The target, a CsbD family protein from Hyphomicrobiales: MDWGHLEENWKTFSASVKEKWAKLSEEEIADLKGKREQLEAKIHEVYGHAKEEVKKDVDEWLTALKKKNDSW

The starting antibody Fv: VH: QVQLVESGGGVVRPGRSLRLSCAASGFTSNSDHMNWVRQAPGKGLEWVAYIDYEDGEKYYRDSVKGRFTISRDDSKNTLYLQMNSLRTEDTAVYYCARKITVPGGNGKASGGKVVWGLGTTVTVSS VL: DIVMTQSPLSLSVTPGEPASISCRSSQSVRDSLGLINLDWYLQKPGHSPQLLIYLASIRASGVPDRFSGSGSGTEYTLKISRVEAEDVGVYYCMQFVSDTPTFGQGTKLEIK

Structure prediction before any mutation:
């Protein structure tokens, strides 16, 4: 699962963003337009987590998405 | 180019056994679940079993539990289905299937794909 | 098991016209990551199945954009905006949210 795939299909993956980071509004998630740096900045802004922690959380989320896409 | 090739099908009487094989080639990783799906003549697709790549857990449709065993040999890149106590309702074409991610290029993102074999035919008749 | 119910079971379409196939699940197919674990497959006559749509709405690699998937809750739809002769075959929805994936019974698409 690469980020280009998420960006191209942001409507689908924005539901997963909302599930993972519920404090982000649907409008805020849509406005990110699938840009990883924008998602990380928004999580940092809303959750107050350090930039390194945010990057790690996004990486773990990507790993879970890849694992689920491969299940079946 | 990735490829799955099934073998081991045949014509047998009820109560006998067969072992199906699915040889994989051209794959760059073994991090995908592997599945058997069957299709009785003139009927729809029916999932049979899969094996989880990470923990090796095995899952079966109810009608084959206790009779069929899915397994794999990573050194040979091969998936197996041991079918014991065969019944006439097991008559089908058996496919193996594996979901993969296709690399992107020329401004395109990567995408999903499922690789299917051509199938091997199992006929259980008296 | 989660039962997947397709309608119609058979569809005859004039070339160039749209087609729509529905799939209803007996329970939710949304996973813990918030994704819809539902695929659409086409099996052309004499061929192995091929993936058309995954996660309810994403076209698989190489699938023309006349195919689209949508839906929510327990009801999902595959649409073909302009049916072509090469689209003939049997269409299946499939869930993989549970440990026992299940297919719908299939929808046969024919050209009128």
């Amino acid at each position: 699962m690469d980020w280009g795939h998420l960006e191209e299909n942001w409507k689908t993956f924005s539901a997963s963003v909302k599930e993972k980071w519920a404090k982000l509004s649907e409008e805020e998630i849509a406005d990110l337009k699938g840009k990883r740096e924008q998602l990380e900045a928004k999580i940092h802004e809303v959750y107050g987590h350090a930039k390194e922690e945010v990057k790690k959380d996004v990486d773990e989320w990507l790993t879970a998405l890849k694992k689920k896409n491969d299940s079946w | 180019q990735v490829q799955l090739v099934e073998s081991g099908g045949g014509v047998v009487r009820p109560g006998r056994s067969l072992r199906l094989s699915c040889a994989a080639s051209g794959f760059t990783s073994n991090s995908d679940h592997m599945n058997w799906v069957r299709q009785a003549p003139g009927k729809g697709l029916e999932w049979v079993a899969y094996i989880d790549y990470e923990d090796g857990e095995k899952y079966y449709r109810d009608s084959v539990k206790g009779r069929f065993t899915i397994s794999r040999d990573d050194s040979k890149n091969t998936l197996y289905l041991q079918m014991n106590s065969l019944r006439t309702e097991d008559t089908a074409v058996y496919y193996c299937a594996r979901k993969i991610t296709v690399p992107g290029g020329n401004g395109k993102a990567s995408g999903g794909k499922v690789v299917w074999g051509l199938g091997t035919t199992v006929t259980v008749s008296s | 098991d989660i039962v997947m119910t397709q309608s119609p079971l058979s569809l005859s379409v004039t070339p160039g016209e749209p087609a729509s196939i529905s799939c209803r699940s007996s329970q939710s197919v949304r996973d813990s990551l918030g994704l819809i674990n539902l695929d659409w497959y086409l099996q052309k006559p004499g061929h192995s199945p091929q993936l058309l749509i995954y996660l309810a709405s994403i076209r698989a690699s190489g699938v023309p954009d006349r195919f689209s998937g949508s839906g929510s809750g327990t009801e999902y739809t595959l649409k073909i905006s302009r049916v072509e002769a090469e689209d003939v075959g049997v269409y299946y929805c499939m869930q993989f949210v549970s440990d026992t994936p299940t297919f719908g019974q299939g929808t046969k698409l024919e050209i009128k």

The site comprised helical target residues between Gly4 and Glu19 and between Ala64 and Asp70, together with the loop residues Asp2, Asn9, Ser71 and Trp72. Both antibody chains surrounded the terminal Trp72. Binder residues are marked heavy or light, all others belong to the target, and numbering is sequential along each chain. All structures and binding outcomes were predicted, and none was measured. Each variant was made from and compared with the reference, the best design up to that point.

Of the starting design and the heavy Gly112Asn + light Ser98Thr variant, the better predicted binder was the variant, which became the reference. The new amide in CDR-H3 hydrogen-bonded to Asn69, where glycine had made no lasting contact. Light position 98 engaged the target in neither form.

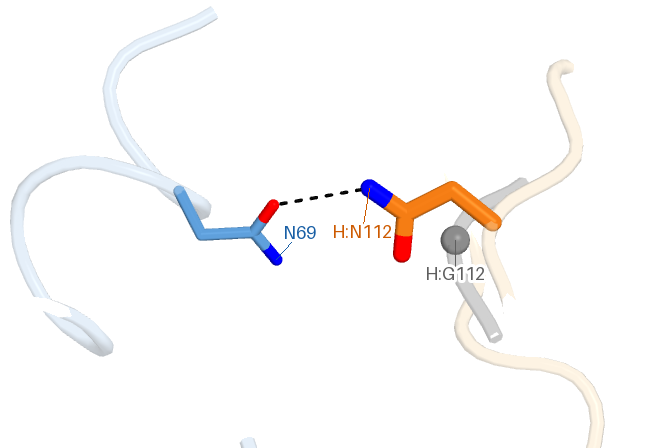
Heavy Gly112Asn beside Asn69, with the old residue gray, the new one orange and the target blue. Dashes in these pictures mark polar contacts in a single prediction; the text goes by what most predictions agree on, which may be fewer bonds.

Versus the reference, heavy Asn112Asp + light Ser57Phe was predicted to be an equally good binder. Aspartate preserved the hydrogen bond to Asn69. In CDR-L2, phenylalanine only grazed Thr12, to which serine had hydrogen-bonded, suggesting that this bond was dispensable.

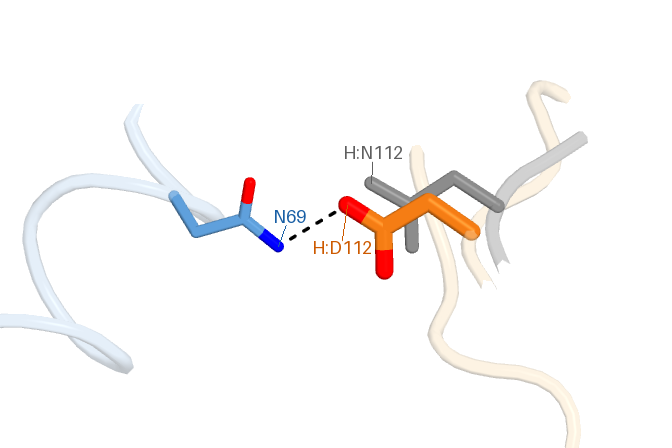
Heavy Asn112Asp beside Asn69.

The heavy Asp52Glu + light Asn37Met form was modelled to grip the target about as tightly as the reference. Methionine in CDR-L1 still lay against Lys68 but lacked the asparagine's hydrogen bond. Neither acid at heavy position 52 made a persistent contact.

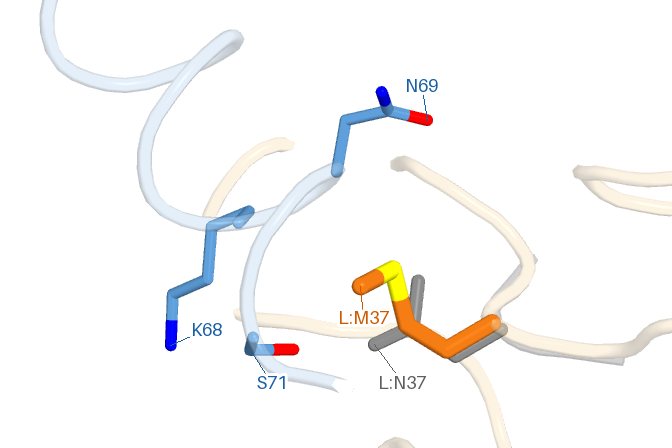
Light Asn37Met with Lys68, Asn69 and Ser71.

Between the reference and light Gly34Asp + light Val97Ile, the prediction favored the reference. Where glycine had only brushed the helix, aspartate pressed on Ala15 and Glu19, bringing like charges together, and the salt bridge from light Arg30 to Glu19 disappeared. A side chain may have fitted poorly here. Light position 97 lost a marginal contact with Lys68.

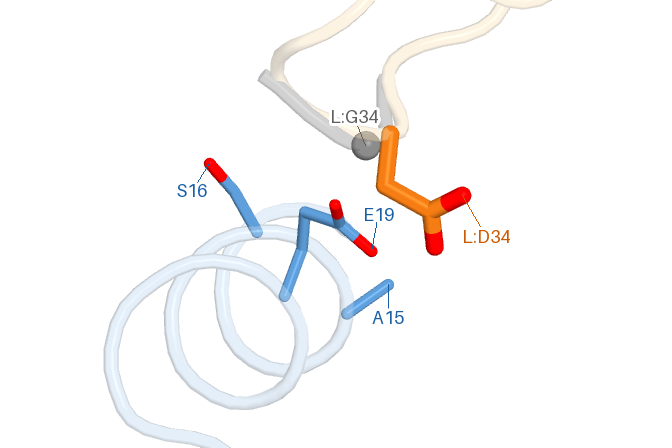
Light Gly34Asp with Ala15, Ser16 and Glu19.

Against the reference, heavy Ser110His + light Ile58Asn was the weaker predicted binder. Histidine exchanged hydrogen bonds to Asp2 and His5 for bonds to Glu8. Asparagine hydrogen-bonded to Thr12 but gave up the isoleucine's packing against Asn9 and Phe13, a loss that the new polar contacts may not have repaid.

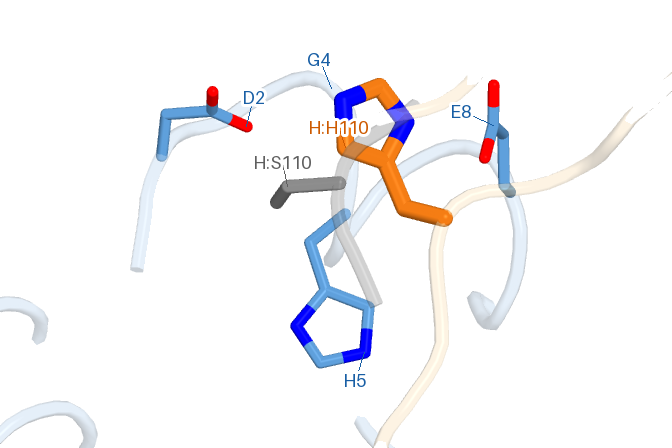
Heavy Ser110His with Asp2, Gly4, His5 and Glu8.

The light Leu33Tyr + light Asp39Gly form was expected to hold the target about as firmly as the reference. Tyrosine retained the backbone hydrogen bond to Ser16 and the packing against Ala64 and Leu65, though not Lys68, so an aromatic ring apparently could stand in for leucine. Glycine removed a hydrogen bond to Trp72.

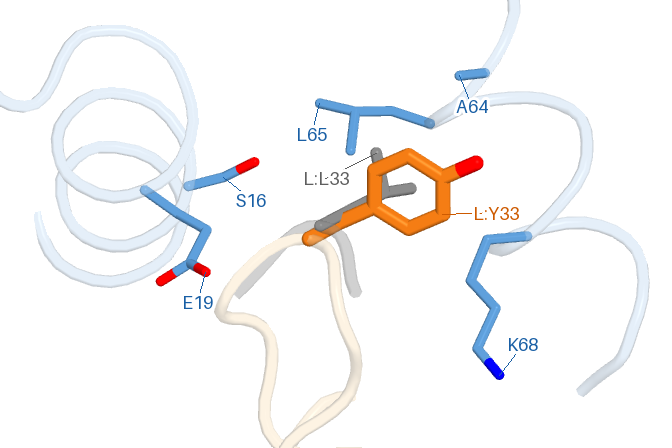
Light Leu33Tyr with Ser16, Ala64, Leu65 and Lys68.

Of the reference and heavy Asp32Gly + light Phe96His, the variant was the better computed binder and was carried forward. Glycine in CDR-H1 formed a backbone-to-backbone hydrogen bond with Asp70, which the aspartate had not engaged. Histidine in CDR-L3 stayed against Trp72 but lost the phenylalanine's contact with Lys68. The two contributions could not be separated.

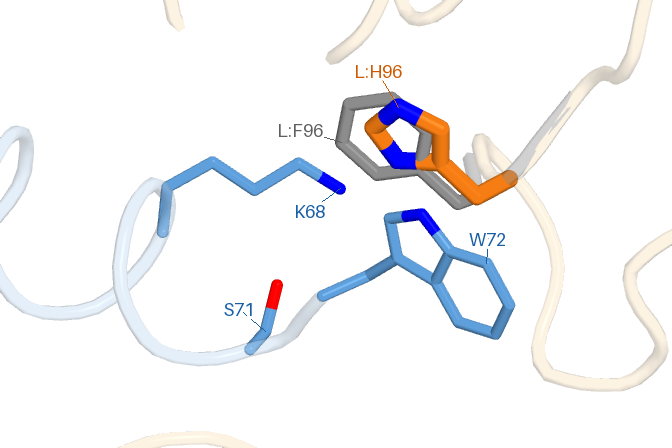
Light Phe96His with Lys68, Ser71 and Trp72.

Versus this reference, heavy Ser110His + light Leu35Ser was predicted to bind far more weakly. Histidine kept the backbone bond to His5 but lost the bond to Asp2. In CDR-L1, leucine's packing against Phe13 and Ser16 gave way to a hydrogen bond with Ser16, plausibly leaving nonpolar surface uncovered.

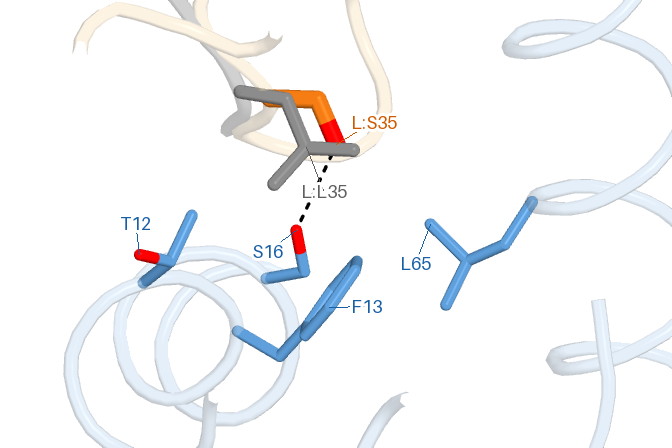
Light Leu35Ser with Thr12, Phe13, Ser16 and Leu65.

The light Ile58Tyr + light Val97Trp form was computed to grip the target much less tightly. Isoleucine had rested on Asn9, Thr12 and Phe13, whereas valine had made no stable contact. The variant could not be placed reliably on the target, so no new contacts were available to explain the result.

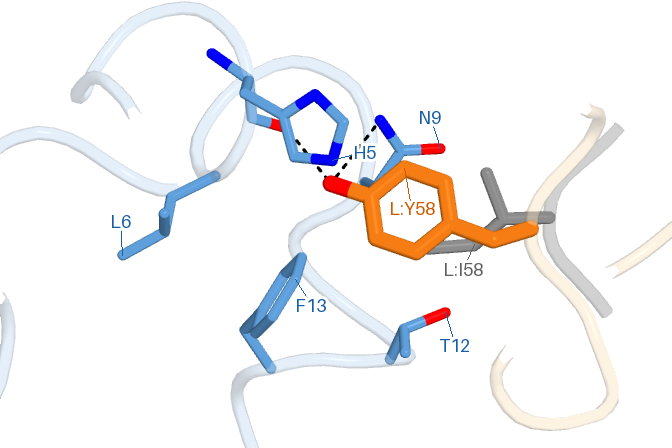
Light Ile58Tyr with His5, Asn9, Thr12 and Phe13.

Between the reference and heavy Gly32Lys + light Gly34Val, the better predicted binder was the reference. Lysine replaced the backbone bond to Asp70 with a salt bridge. Valine, like aspartate before it, pressed on Ala15 and Glu19, and the light Arg30 salt bridge again vanished. Because valine is uncharged, bulk at light position 34 seemed the likelier shared problem.

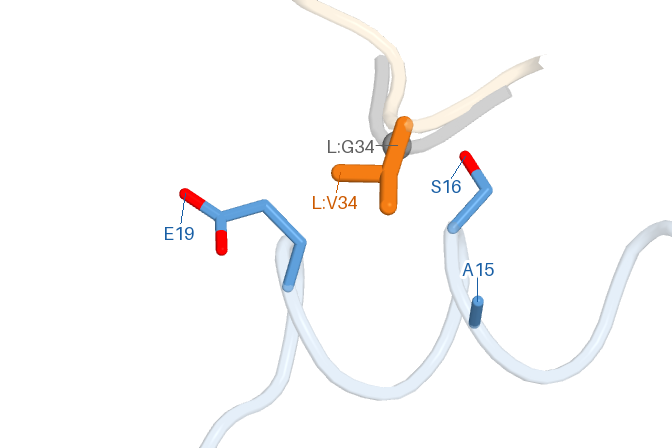
Light Gly34Val with Ala15, Ser16 and Glu19.

Relative to the reference, light Ile58Tyr + light His96Phe was a far weaker binder in the prediction. Tyrosine lay against His5 and Asn9, abandoning Thr12 and Phe13, while the restored phenylalanine still met Trp72. Every replacement of light Ile58 had accompanied a decline, suggesting that its branched aliphatic shape suited this patch, although it was never mutated alone.

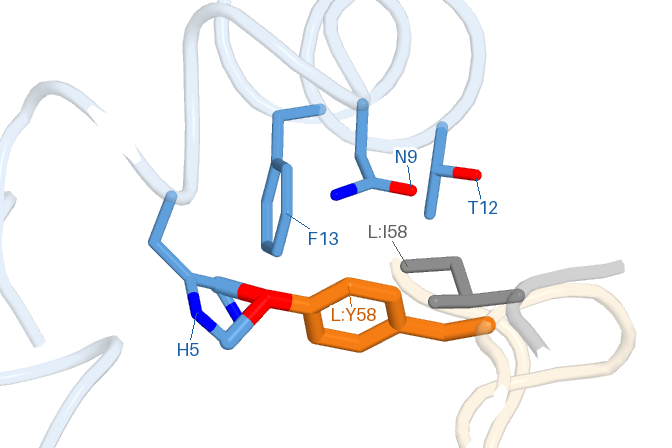
Light Ile58Tyr with His5, Asn9, Thr12 and Phe13.

The heavy Lys58Thr + heavy Asn112Pro form was modelled to hold the target about as tightly as the reference. Proline lost the hydrogen bond to Asn69, and heavy position 58 remained out of contact. New packing of heavy Trp116 and light Phe103 against Trp72 may have offset losses at Asn69 and Asp70.

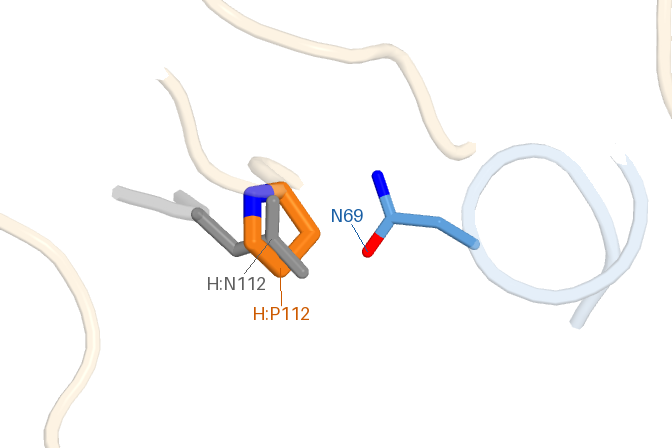
Heavy Asn112Pro beside Asn69.

Of the reference and heavy Gly111Lys + light Arg30Leu, neither was predicted to bind better. Lysine found no partner where glycine had skimmed His5. Leucine removed the salt bridge to Glu19, which suggested that loss of this bridge alone had not accounted for the light Gly34 results.

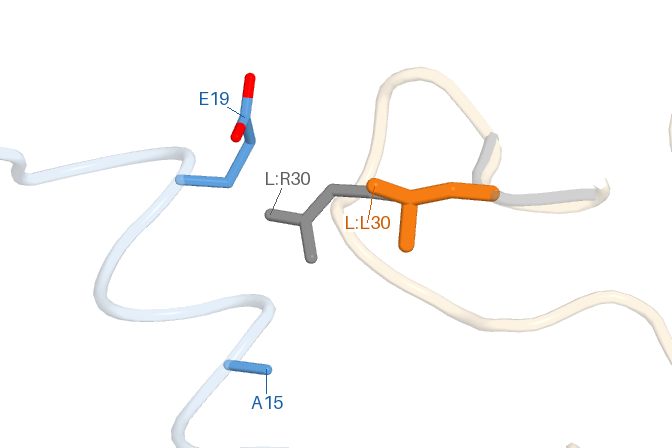
Light Arg30Leu with Ala15 and Glu19.

Versus the reference, heavy Gly32Asp + heavy Tyr53Phe was expected to bind about equally well. Aspartate lost the backbone bond to Asp70 and placed a like charge nearby, and phenylalanine in CDR-H2 lacked the tyrosine's contact with that residue. These losses did not explain the unchanged outcome, although heavy Trp116 gained contact with Trp72.

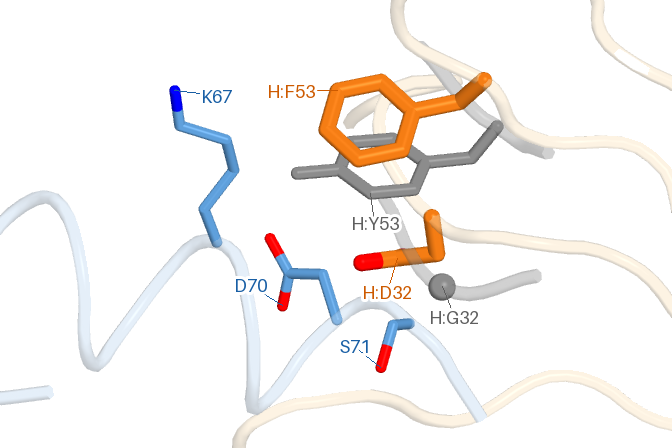
Heavy Gly32Asp + heavy Tyr53Phe with Lys67, Asp70 and Ser71.

The heavy Tyr53Thr + heavy Lys99Leu form had much the same computed grip as the reference. Threonine lost the contact with Asp70. In CDR-H3, lysine had hydrogen-bonded to the Asn69 backbone and leaned on Trp72, whereas leucine only grazed Asn69 and Ser71. Heavy Trp116 and light Phe103 closed on Trp72, perhaps compensating.

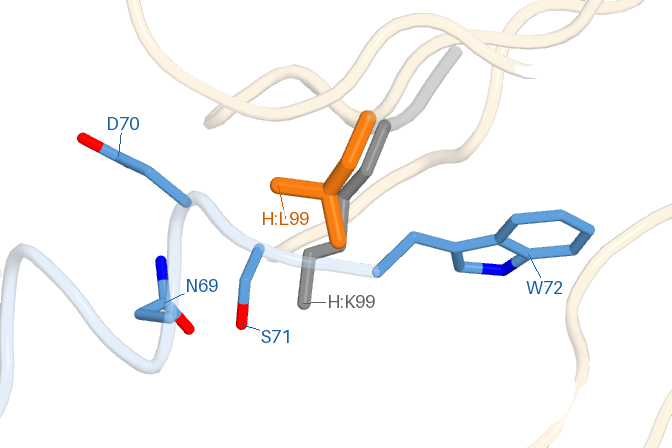
Heavy Lys99Leu with Asn69, Asp70, Ser71 and Trp72.

Between the reference and heavy Tyr53Leu + heavy Lys99Ile, the better predicted binder was the variant, and both mutations were kept. Leucine also lost the contact with Asp70, but isoleucine fitted against Asp70, Ser71 and Trp72. Heavy Ser31 and heavy His33 gained hydrogen bonds to Asp70 and the Trp72 backbone, respectively, and heavy Trp47 met Trp72, while heavy Glu54 lost its salt bridge to Lys67. Beta branching at heavy position 99 may have suited the target's tail, but the effect was not isolated.

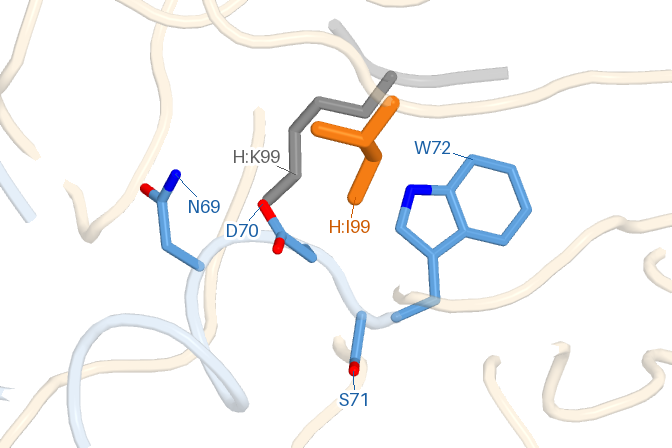
Heavy Lys99Ile with Asn69, Asp70, Ser71 and Trp72.

This variant was the best overall and was predicted, with a confidently modelled interface, to bind far better than the start. It carried heavy Asp32Gly + Tyr53Leu + Lys99Ile + Gly112Asn and light Phe96His + Ser98Thr.

Its sequence: VH: QVQLVESGGGVVRPGRSLRLSCAASGFTSNSGHMNWVRQAPGKGLEWVAYIDLEDGEKYYRDSVKGRFTISRDDSKNTLYLQMNSLRTEDTAVYYCARIITVPGGNGKASGNKVVWGLGTTVTVSS VL: DIVMTQSPLSLSVTPGEPASISCRSSQSVRDSLGLINLDWYLQKPGHSPQLLIYLASIRASGVPDRFSGSGSGTEYTLKISRVEAEDVGVYYCMQHVTDTPTFGQGTKLEIK

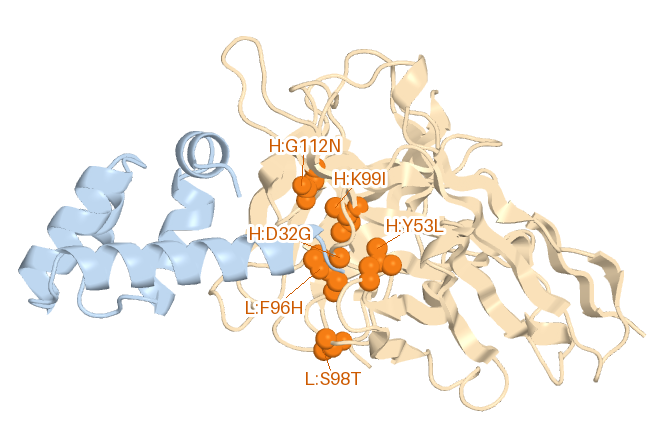
The final complex, with the target pale blue, the binder pale orange and side chains that differ from the start as orange spheres.

Overall, the predictions favored a largely nonpolar and aromatic pocket for Trp72, lined by heavy Val37, Trp47, Ile99 and Trp116 and by light Met94, His96 and Pro101. Polar partners held the adjoining residues, with heavy Ser31 and heavy His33 at Asp70 and heavy Asn112 at Asn69. Along the other part of the site, they favored aliphatic light Leu35 and light Ile58 over Phe13, glycine at light position 34, and a small hydroxyl side chain at heavy position 110 near Asp2. Several individual polar contacts, including those of light Arg30, light Asn37, light Ser57 and even heavy Asn112, appeared replaceable. With the caveat that all mutations came in pairs, the predictions argued against aspartate or valine at light 34, serine at light 35, asparagine or tyrosine at light 58, and histidine at heavy 110.